The target, hydrogen peroxide-inducible genes activator from Enterobacteriaceae: MQGRSLAVTAMLDEEFVTIYASRETEMPAVYTPAELQAQPLIAFEAGSGTRDLIDRWFRSAGLAVTPVMQLGSIEAIKRMVRAGLGYSIVPRMAVERVEDRDGLRIHSLAPRLYRQLAVVMRQDKIVTKGIAEMLRLLHTVRL

The starting antibody Fv: VH: QVQLVQSGAEVKKPGASVKVSCKASGYNFAMHVIHWVRQAPGQGLEWMGYIDIKKNEAKYNEKFRGKATMTSDTSASTAYMELSSLRSDDTAVYYCARLANYINSLAYWGQGTTVTVSS VL: DIVMTQSPSTLSASVGDRVTITCKASQDIYRQLAWYQQKPGKAPKLLISDATFLLSGVPSRFSGSGSGTEFTLTISSLQPDDFATYFCQQYQTHPRTFGQGTKLEIK

A model of the two together, with the target as the first chain:
């Protein structure tokens, strides 16, 4: 009986963006850690992989940030940002559609922040035609 | 419904000045910015700058500093752009424009004001 | 200033064709790019913001792609109403700058 092991079969890069409550003013197109460090952050809960990633982005610029609020879900974060309580840093896919952008303004980060996503399958998995097509489509997705 | 209605066409001699108006309606004029963009005949578009109505502050494309002066009258919900010391290469259509609430792109445009400078 | 270079300058096509217009930035503008459509005697109309975000009311045959320095506007099946001049605009850095335009003509 063959032992179970896992293999990485595809890699995707997920871009992060900053979000603010919608306002009709001229705002910077891109935000740096220094610009964001001085503003009220609504963050993911400490200890999450997402929170660690964002904390490292600030630390790579020599900065630390203390959030004014910590929340367990992207939808809760978006709700608090819409209410004008602060900004956040979220995956672009969370604000990709028009209905996701209601009440929000989206801006890029400098330097760019990405999260690598992997498709993980057991090595003994027989790749059917349907699975192969799904893997091909995942390779064409840009996040 | 957001509307921007501009003043009519102007014909001027070199050395004169012109003041183009942009009357806004359908939104809270004082809480937004008005951008200005020009288009010379047969040419592309050039961004001239914007005026922040609430702060009463203009930011100019350096190319137009000293040429253009952007002002506003909040009680009339109207933005203005004055061009001084007109030259023939100032002949263009001048547009006012505004961002939409959820994007950093110019979603609402005036109809344009043609300024012709000829000797 | 960031220079935006569009290609081609003029494009002849027939109704039903798939059309691609490109825009190249002289430096990294992330995703800070808009596409506008302009018909003679009319103000520009915003089609796409943030490189890929299609505005409400714009037909789904329009799409945008790209980030960094190279961007594409695609019309999947050209309609009579689509014959116009198209401009890209960057807003990463002031001054905001436009490409020189691409005139899309009926063949």
């Amino acid at each position: 009986m063959q032992g179970r092991s896992l293999a990485v079969t595809a890699m995707l890069d997920e871009e992060f963006v900053t979000i603010y409550a919608s306002r009709e003013t001229e705002m910077p197109a891109v935000y740096t850690p220094a610009e964001l460090q001085a503003q009220p952050l609504i963050a993911f809960e400490a200890g999450s992989g997402t929170r660690d990633l964002i904390d490292r982005w600030f630390r790579s610029a020599g900065l630390a940030v203390t959030p004014v609020m910590q929340l367990g879900s992207i939808e809760a974060i978006k709700r608090m940002v819409r209410a004008g309580l602060g900004y956040s840093i979220v995956p672009r896919m969370a604000v990709e559609r028009v209905e996701d952008r209601d009440g929000l303004r989206i801006h890029s980060l400098a330097p760019r922040l990405y999260r690598q996503l992997a498709v993980v399958m057991r090595q003994d998995k027989i790749v059917t035609k349907g699975i192969a097509e799904m893997l091909r489509l995942l390779h064409t997705v840009r996040l | 419904q957001v509307q921007l209605v501009q003043s009519g066409a102007e014909v001027k001699k070199p050395g004169a000045s012109v003041k183009v108006s942009c009357k806004a309606s359908g939104y809270n004029f004082a809480m937004h910015v008005i951008h200005w963009v020009r288009q010379a005949p047969g040419q592309g578009l050039e961004w001239m700058g914007y005026i922040d109505i609430k702060k009463n502050e203009a930011k100019y494309n350096e190319k137009f500093r000293g040429k253009a002066t952007m002002t506003s009258d909040t009680s009339a919900s109207t933005a203005y752009m004055e061009l001084s010391s007109l030259r023939s290469d100032d002949t263009a259509v001048y547009y006012c424009a505004r961002l939409a609430n959820y994007i950093n792109s110019l979603a609402y445009w005036g109809q344009g004001t043609t300024v012709t400078v000829s000797s | 200033d960031i220079v935006m270079t569009q290609s081609p300058s003029t494009l002849s096509a027939s109704v039903g064709d798939r059309v691609t217009i490109t825009c190249k930035a002289s430096q990294d503008i992330y995703r800070q790019l808009a596409w506008y459509q302009q018909k003679p005697g009319k103000a520009p109309k915003l089609l796409i913001s943030d490189a890929t975000f299609l505005l409400s009311g714009v037909p789904s045959r329009f799409s945008g792609s790209g980030s960094g320095t190279e961007f594409t506007l695609t019309i999947s099946s050209l309609q009579p109403d689509d014959f116009a001049t198209y401009f890209c605009q960057q807003y990463q850095t002031h001054p905001r700058t436009f490409g020189q335009g691409t005139k899309l003509e009926i063949k």

The site includes an acidic loop carrying Glu24 and Glu26, a small nonpolar patch at Ala29 and Val30, and several arginines, among them Arg92, Arg101 and Arg112. Antibody residues are labelled VH or VL, and unlabelled residues belong to the target. Numbering is sequential along each chain.

All structures and binding effects here are computed predictions, not experimental findings. Each variant is ranked against the template, the best design so far.

## Trial 1: VH M31Y/VL Y30R

VH Met31 only grazes Glu24 and Thr25, while VL Tyr30 rests against Val30, Ala110 and Arg112. The predicted effect of M31Y/Y30R on binding is strongly negative. No reliable pose emerges. Placing an arginine beside Arg112 may cause repulsion, but either mutation could be responsible.

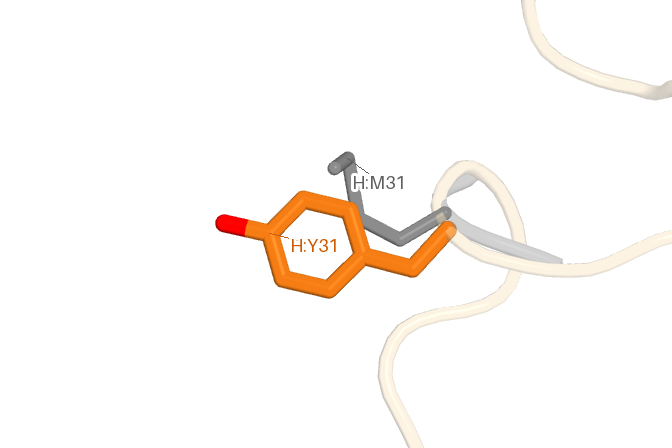
VH M31Y overlaid on the template's pose, with the old side chain gray and the new one orange; target residues, blue elsewhere, are too distant to draw. Here and below, any dashes link polar atoms that lie close in one sampled model; the text counts only contacts that most of the models share.

## Trial 2: VH V33A

VH Val33 sits against Thr25 in the acidic loop. Once V33A is made, the modelled interaction is undermined. The pose is uncertain, but alanine probably leaves a gap where valine's branched side chain met the target.

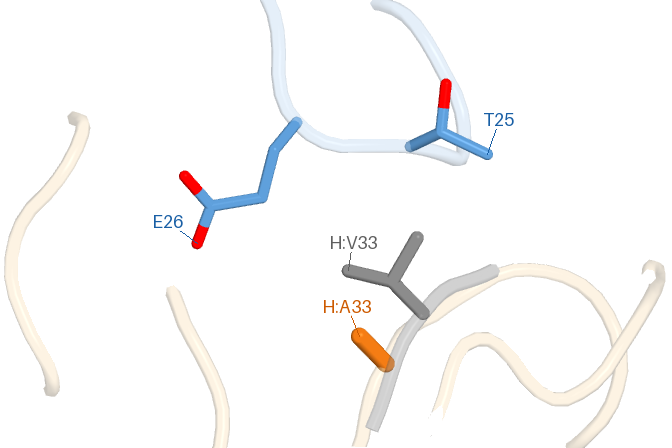
VH V33A beside Thr25 and Glu26.

## Trial 3: VL D50N/R96D

VL Asp50 forms a salt bridge with Arg101, and VL Arg96 forms another with Glu26. With D50N/R96D, the antibody is predicted to bind far more weakly than the template. It cannot be placed with confidence. Neutralizing one charge and reversing the other would spoil both pairings, though their separate costs are unknown.

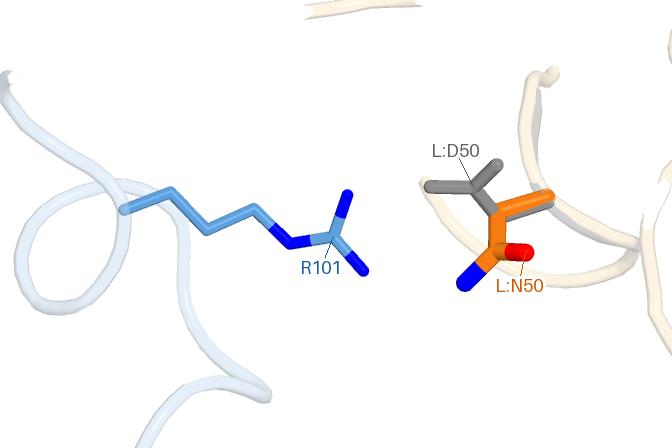
VL D50N near Arg101, overlaid on the template's pose.

## Trial 4: VL Q32F

VL Gln32 touches Ala29 and Val30 and hydrogen-bonds to Ser108. On this prediction, Q32F would make binding weaker. There is no dependable structure to inspect, but phenylalanine cannot replace the amide's hydrogen bonding, which may explain the loss.

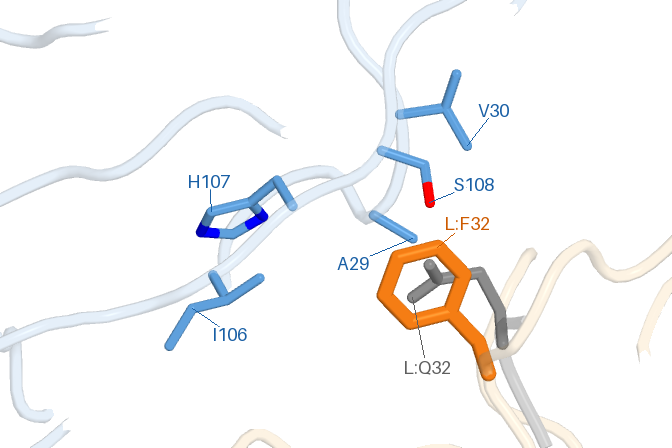
VL Q32F among Ala29, Val30, Ile106, His107 and Ser108.

## Trial 5: VL R31F

VL Arg31 lies against Arg92, bringing positive charges close together. Under R31F, predicted binding is far better, and this variant becomes the template.

The ring contacts Glu15, Val17, Arg92, His107 and Ser108. Nearby, VL Thr52 and the backbone of VL Asp50 gain hydrogen bonds to Arg92, and VL Phe53 reaches Glu96, while VH Asn104 loses its bond to His107. Phenylalanine probably helps both by relieving repulsion and by covering more surface.

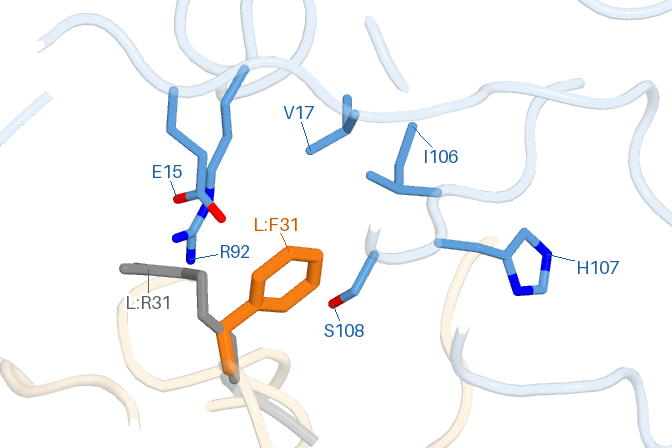
VL R31F with Glu15, Val17, Arg92, Ile106, His107 and Ser108.

## Trial 6: VH Y102Q

VH Tyr102 leans on Arg101. When the binder is altered by Y102Q, its predicted grip loosens. Glutamine only brushes Ser22, Arg101, Leu104 and Arg105, suggesting that a broad ring supports the arginine better than a flexible amide does.

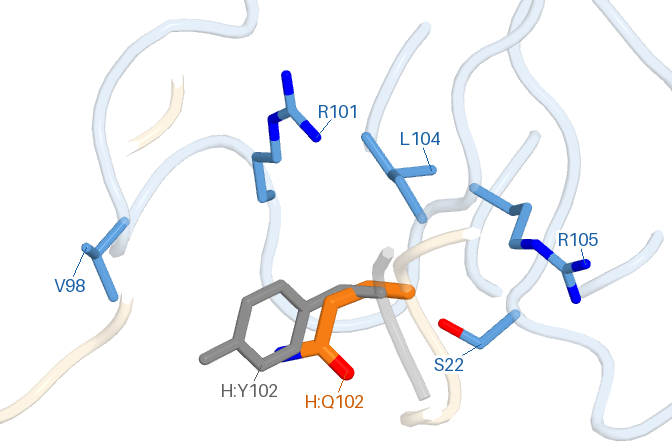
VH Y102Q near Ser22, Arg101, Leu104 and Arg105.

## Trial 7: VL Y30E

In the current template, VL Tyr30 lies across Val30, Ser108, Ala110 and Arg112. The computed effect of Y30E on binding is strongly negative. No trustworthy pose results. Glutamate could in principle pair with Arg112, but that seems a poor trade for the ring's packing.

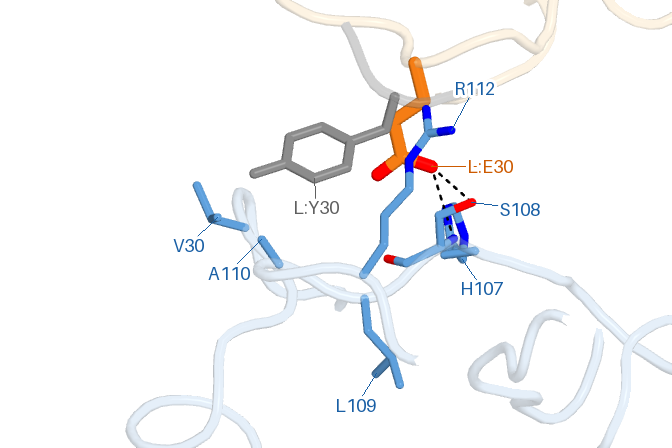
VL Y30E with Val30, Ser108, Ala110 and Arg112.

## Trial 8: VL Y30F

This mutation removes only the hydroxyl from the same VL Tyr30. Once Y30F is made, the predicted interaction is about the same as in the template, which keeps its tyrosine. Phenylalanine retains the contacts with Val30, Ser108, Ala110 and Arg112, so the ring appears to do the work.

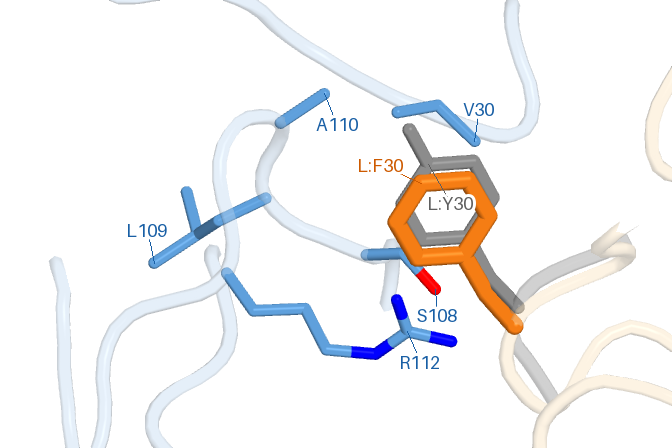
VL Y30F against Val30, Ser108, Ala110 and Arg112.

## Trial 9: VH N104K/VL D50Y

VH Asn104 hydrogen-bonds to Arg105, while VL Asp50 pairs with Arg101 and bonds to Arg92 through its backbone. With N104K/D50Y, the antibody is expected to bind far more weakly than the template. Its placement is unresolved. Together, the mutations add a positive charge and remove a negative one, which probably suits this arginine-rich surface badly.

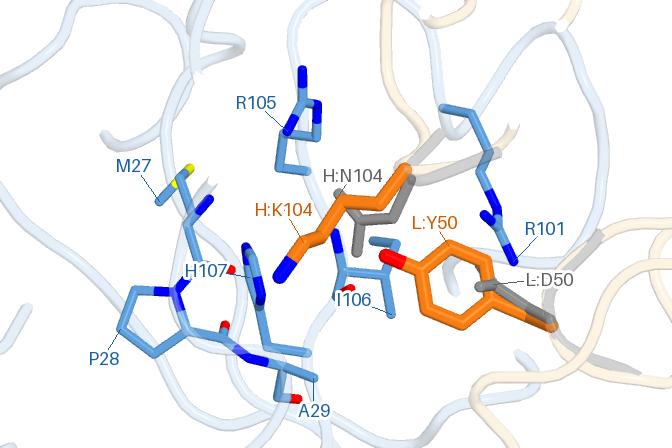
VH N104K/VL D50Y overlaid on the template's pose, near Ala29, Arg101, Arg105 and His107.

## Trial 10: VH N101G/I103L

The backbone of VH Asn101 hydrogen-bonds to Arg105, and VH Ile103 skims Arg101 and Arg105. On this prediction, N101G/I103L would make binding stronger. Both mutations join VL R31F in the template.

VH Gly101 makes backbone hydrogen bonds to Glu24 and to the backbone of Arg23, while VH Leu103 remains in slight contact. VH Arg98 gains a salt bridge with Glu24, and VH Asn104 bonds to the Ile106 backbone. Glycine's flexibility may let the loop settle more favorably, but neither mutation is tested alone.

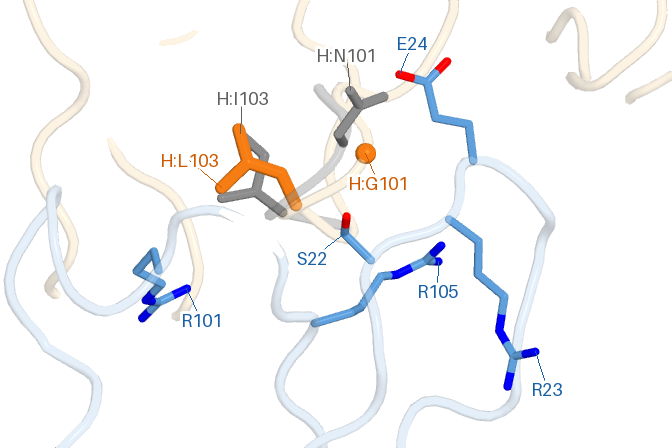
VH N101G/I103L with Ser22, Arg23, Glu24, Arg101 and Arg105.

## Trial 11: VL Y30N

VL Tyr30 still covers Val30, Ser108, Ala110 and Arg112. Under Y30N, modelled binding is far worse. Asparagine stays against Ser108 and Arg112, and VL Ser67 gains a hydrogen bond to Arg112, but the packing with Val30 and Ala110 disappears. Those nonpolar contacts are likely much of the ring's value.

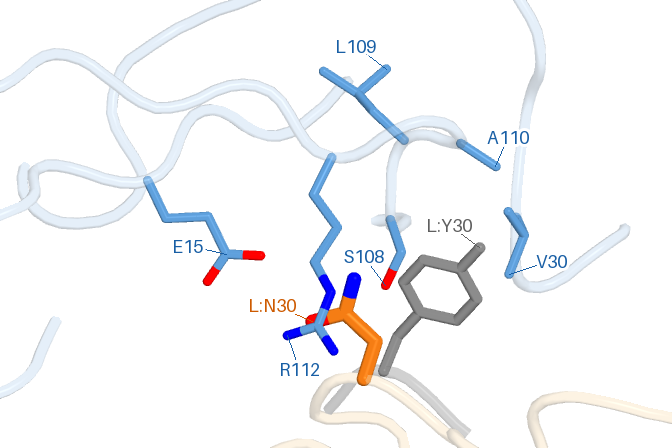
VL Y30N near Val30, Ser108, Ala110 and Arg112.

## Trial 12: VH H32K/VL F53Q

VH His32 touches and hydrogen-bonds to Glu24, and VL Phe53 rests on Glu96, Val98 and Arg101. Altering the binder by H32K/F53Q greatly loosens its predicted grip.

Lysine touches Glu24 without the hydrogen bond. Glutamine keeps contact with Arg101 and bonds to the Glu96 backbone, but no longer covers Val98. Lost hydrophobic packing is a plausible cause, though both mutations may contribute.

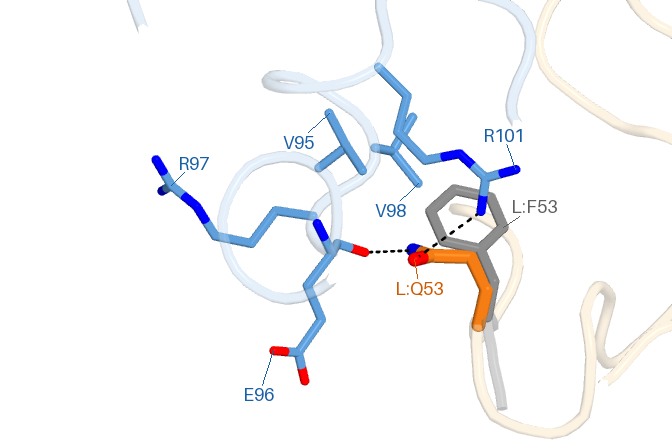
VL F53Q beside Glu96, Val98 and Arg101.

## Trial 13: VL Q32F on the current template

VL Gln32 now sits against Ala29, hydrogen-bonding to its backbone and to Ser108. The predicted effect of Q32F on binding is negative, as in trial 4. This time the ring can be placed, against Ala29, His107 and Ser108, but its packing apparently fails to repay the lost hydrogen bonds.

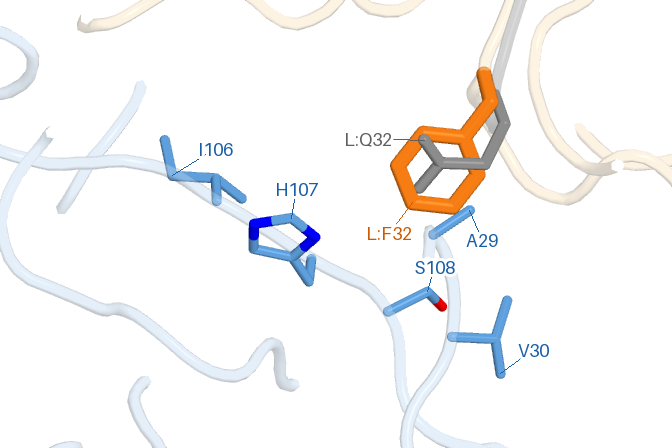
VL Q32F with Ala29, Val30, Ile106, His107 and Ser108.

## Trial 14: VL Q92A

VL Gln92 lies against Val30. Once Q92A is made, the modelled interaction is strengthened, and the mutation enters the template.

Alanine hardly reaches Ala29 and Val30. Meanwhile, Glu24 loses its salt bridge with VH Arg98 and its hydrogen bonds with VH His32 and VH Gly101. These contacts do not explain the improvement.

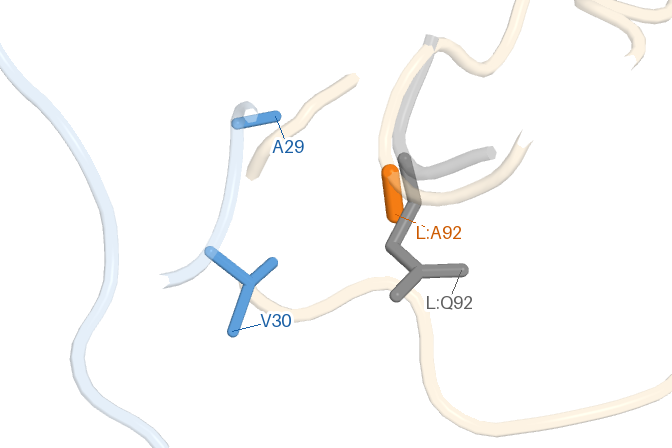
VL Q92A beside Ala29 and Val30.

## Trial 15: VL D28R

VL Asp28 forms a salt bridge with Arg112. With D28R, the antibody is predicted to bind more weakly than the template. The new arginine sits close to Arg112, so attraction has probably turned into repulsion. VH His32 regains its hydrogen bond to Glu24, apparently without making up the difference.

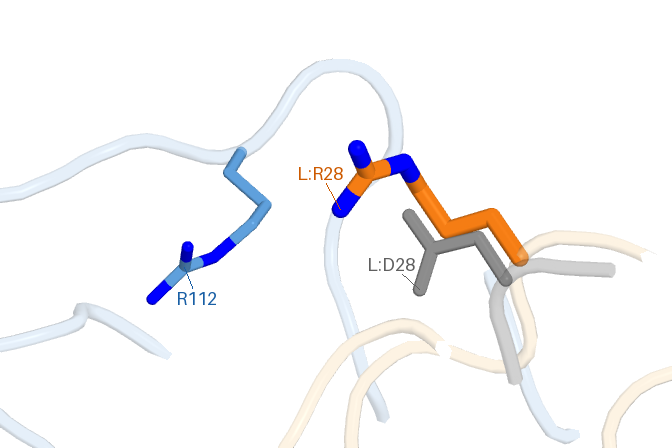
VL D28R near Arg112.

## What the predictions favor

The best design carries VH N101G/I103L and VL R31F/Q92A. It has a confidently modelled interface and is predicted to bind far better than the start.

Its sequence: VH: QVQLVQSGAEVKKPGASVKVSCKASGYNFAMHVIHWVRQAPGQGLEWMGYIDIKKNEAKYNEKFRGKATMTSDTSASTAYMELSSLRSDDTAVYYCARLAGYLNSLAYWGQGTTVTVSS VL: DIVMTQSPSTLSASVGDRVTITCKASQDIYFQLAWYQQKPGKAPKLLISDATFLLSGVPSRFSGSGSGTEFTLTISSLQPDDFATYFCQQYATHPRTFGQGTKLEIK

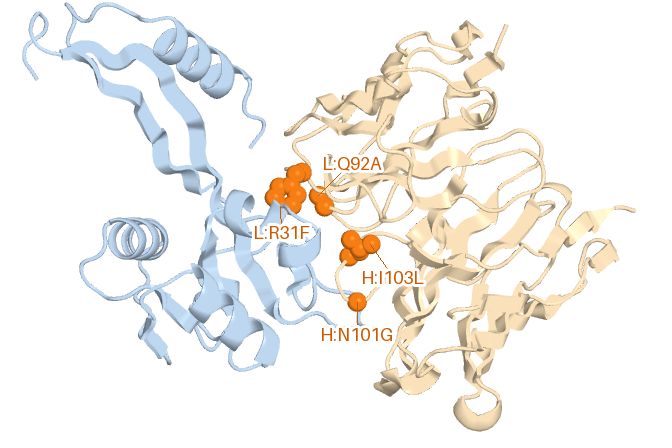
The whole final complex, with the target pale blue, the antibody pale orange and the side chains changed by VH N101G/I103L and VL R31F/Q92A as orange spheres.

The predictions favor aromatic rings where the target's arginines border nonpolar surface: phenylalanine at VL 31, by Arg92 and Val17, and tyrosine or phenylalanine at VL 30, by Arg112 and Val30. They also support keeping VH Tyr102 and VL Phe53 against Arg101, though the latter is changed only in a pair.

Charges are best kept complementary, with VL Asp28 facing Arg112 and, on the evidence of paired mutations, VL Asp50 facing Arg101 and VL Arg96 facing Glu26. VH His35, VH Tyr50 and VL His94 also hold Glu26 but are untested.

Elsewhere, the preference is for a hydrogen-bonding glutamine at VL 32, valine at VH 33, a small alanine at VL 92, and VH Gly101 with VH Leu103 in a loop where VH Asn104 bonds to Arg105. Above all, the predictions argue against placing positive charges beside the target's arginines or trading well-packed rings for polar side chains.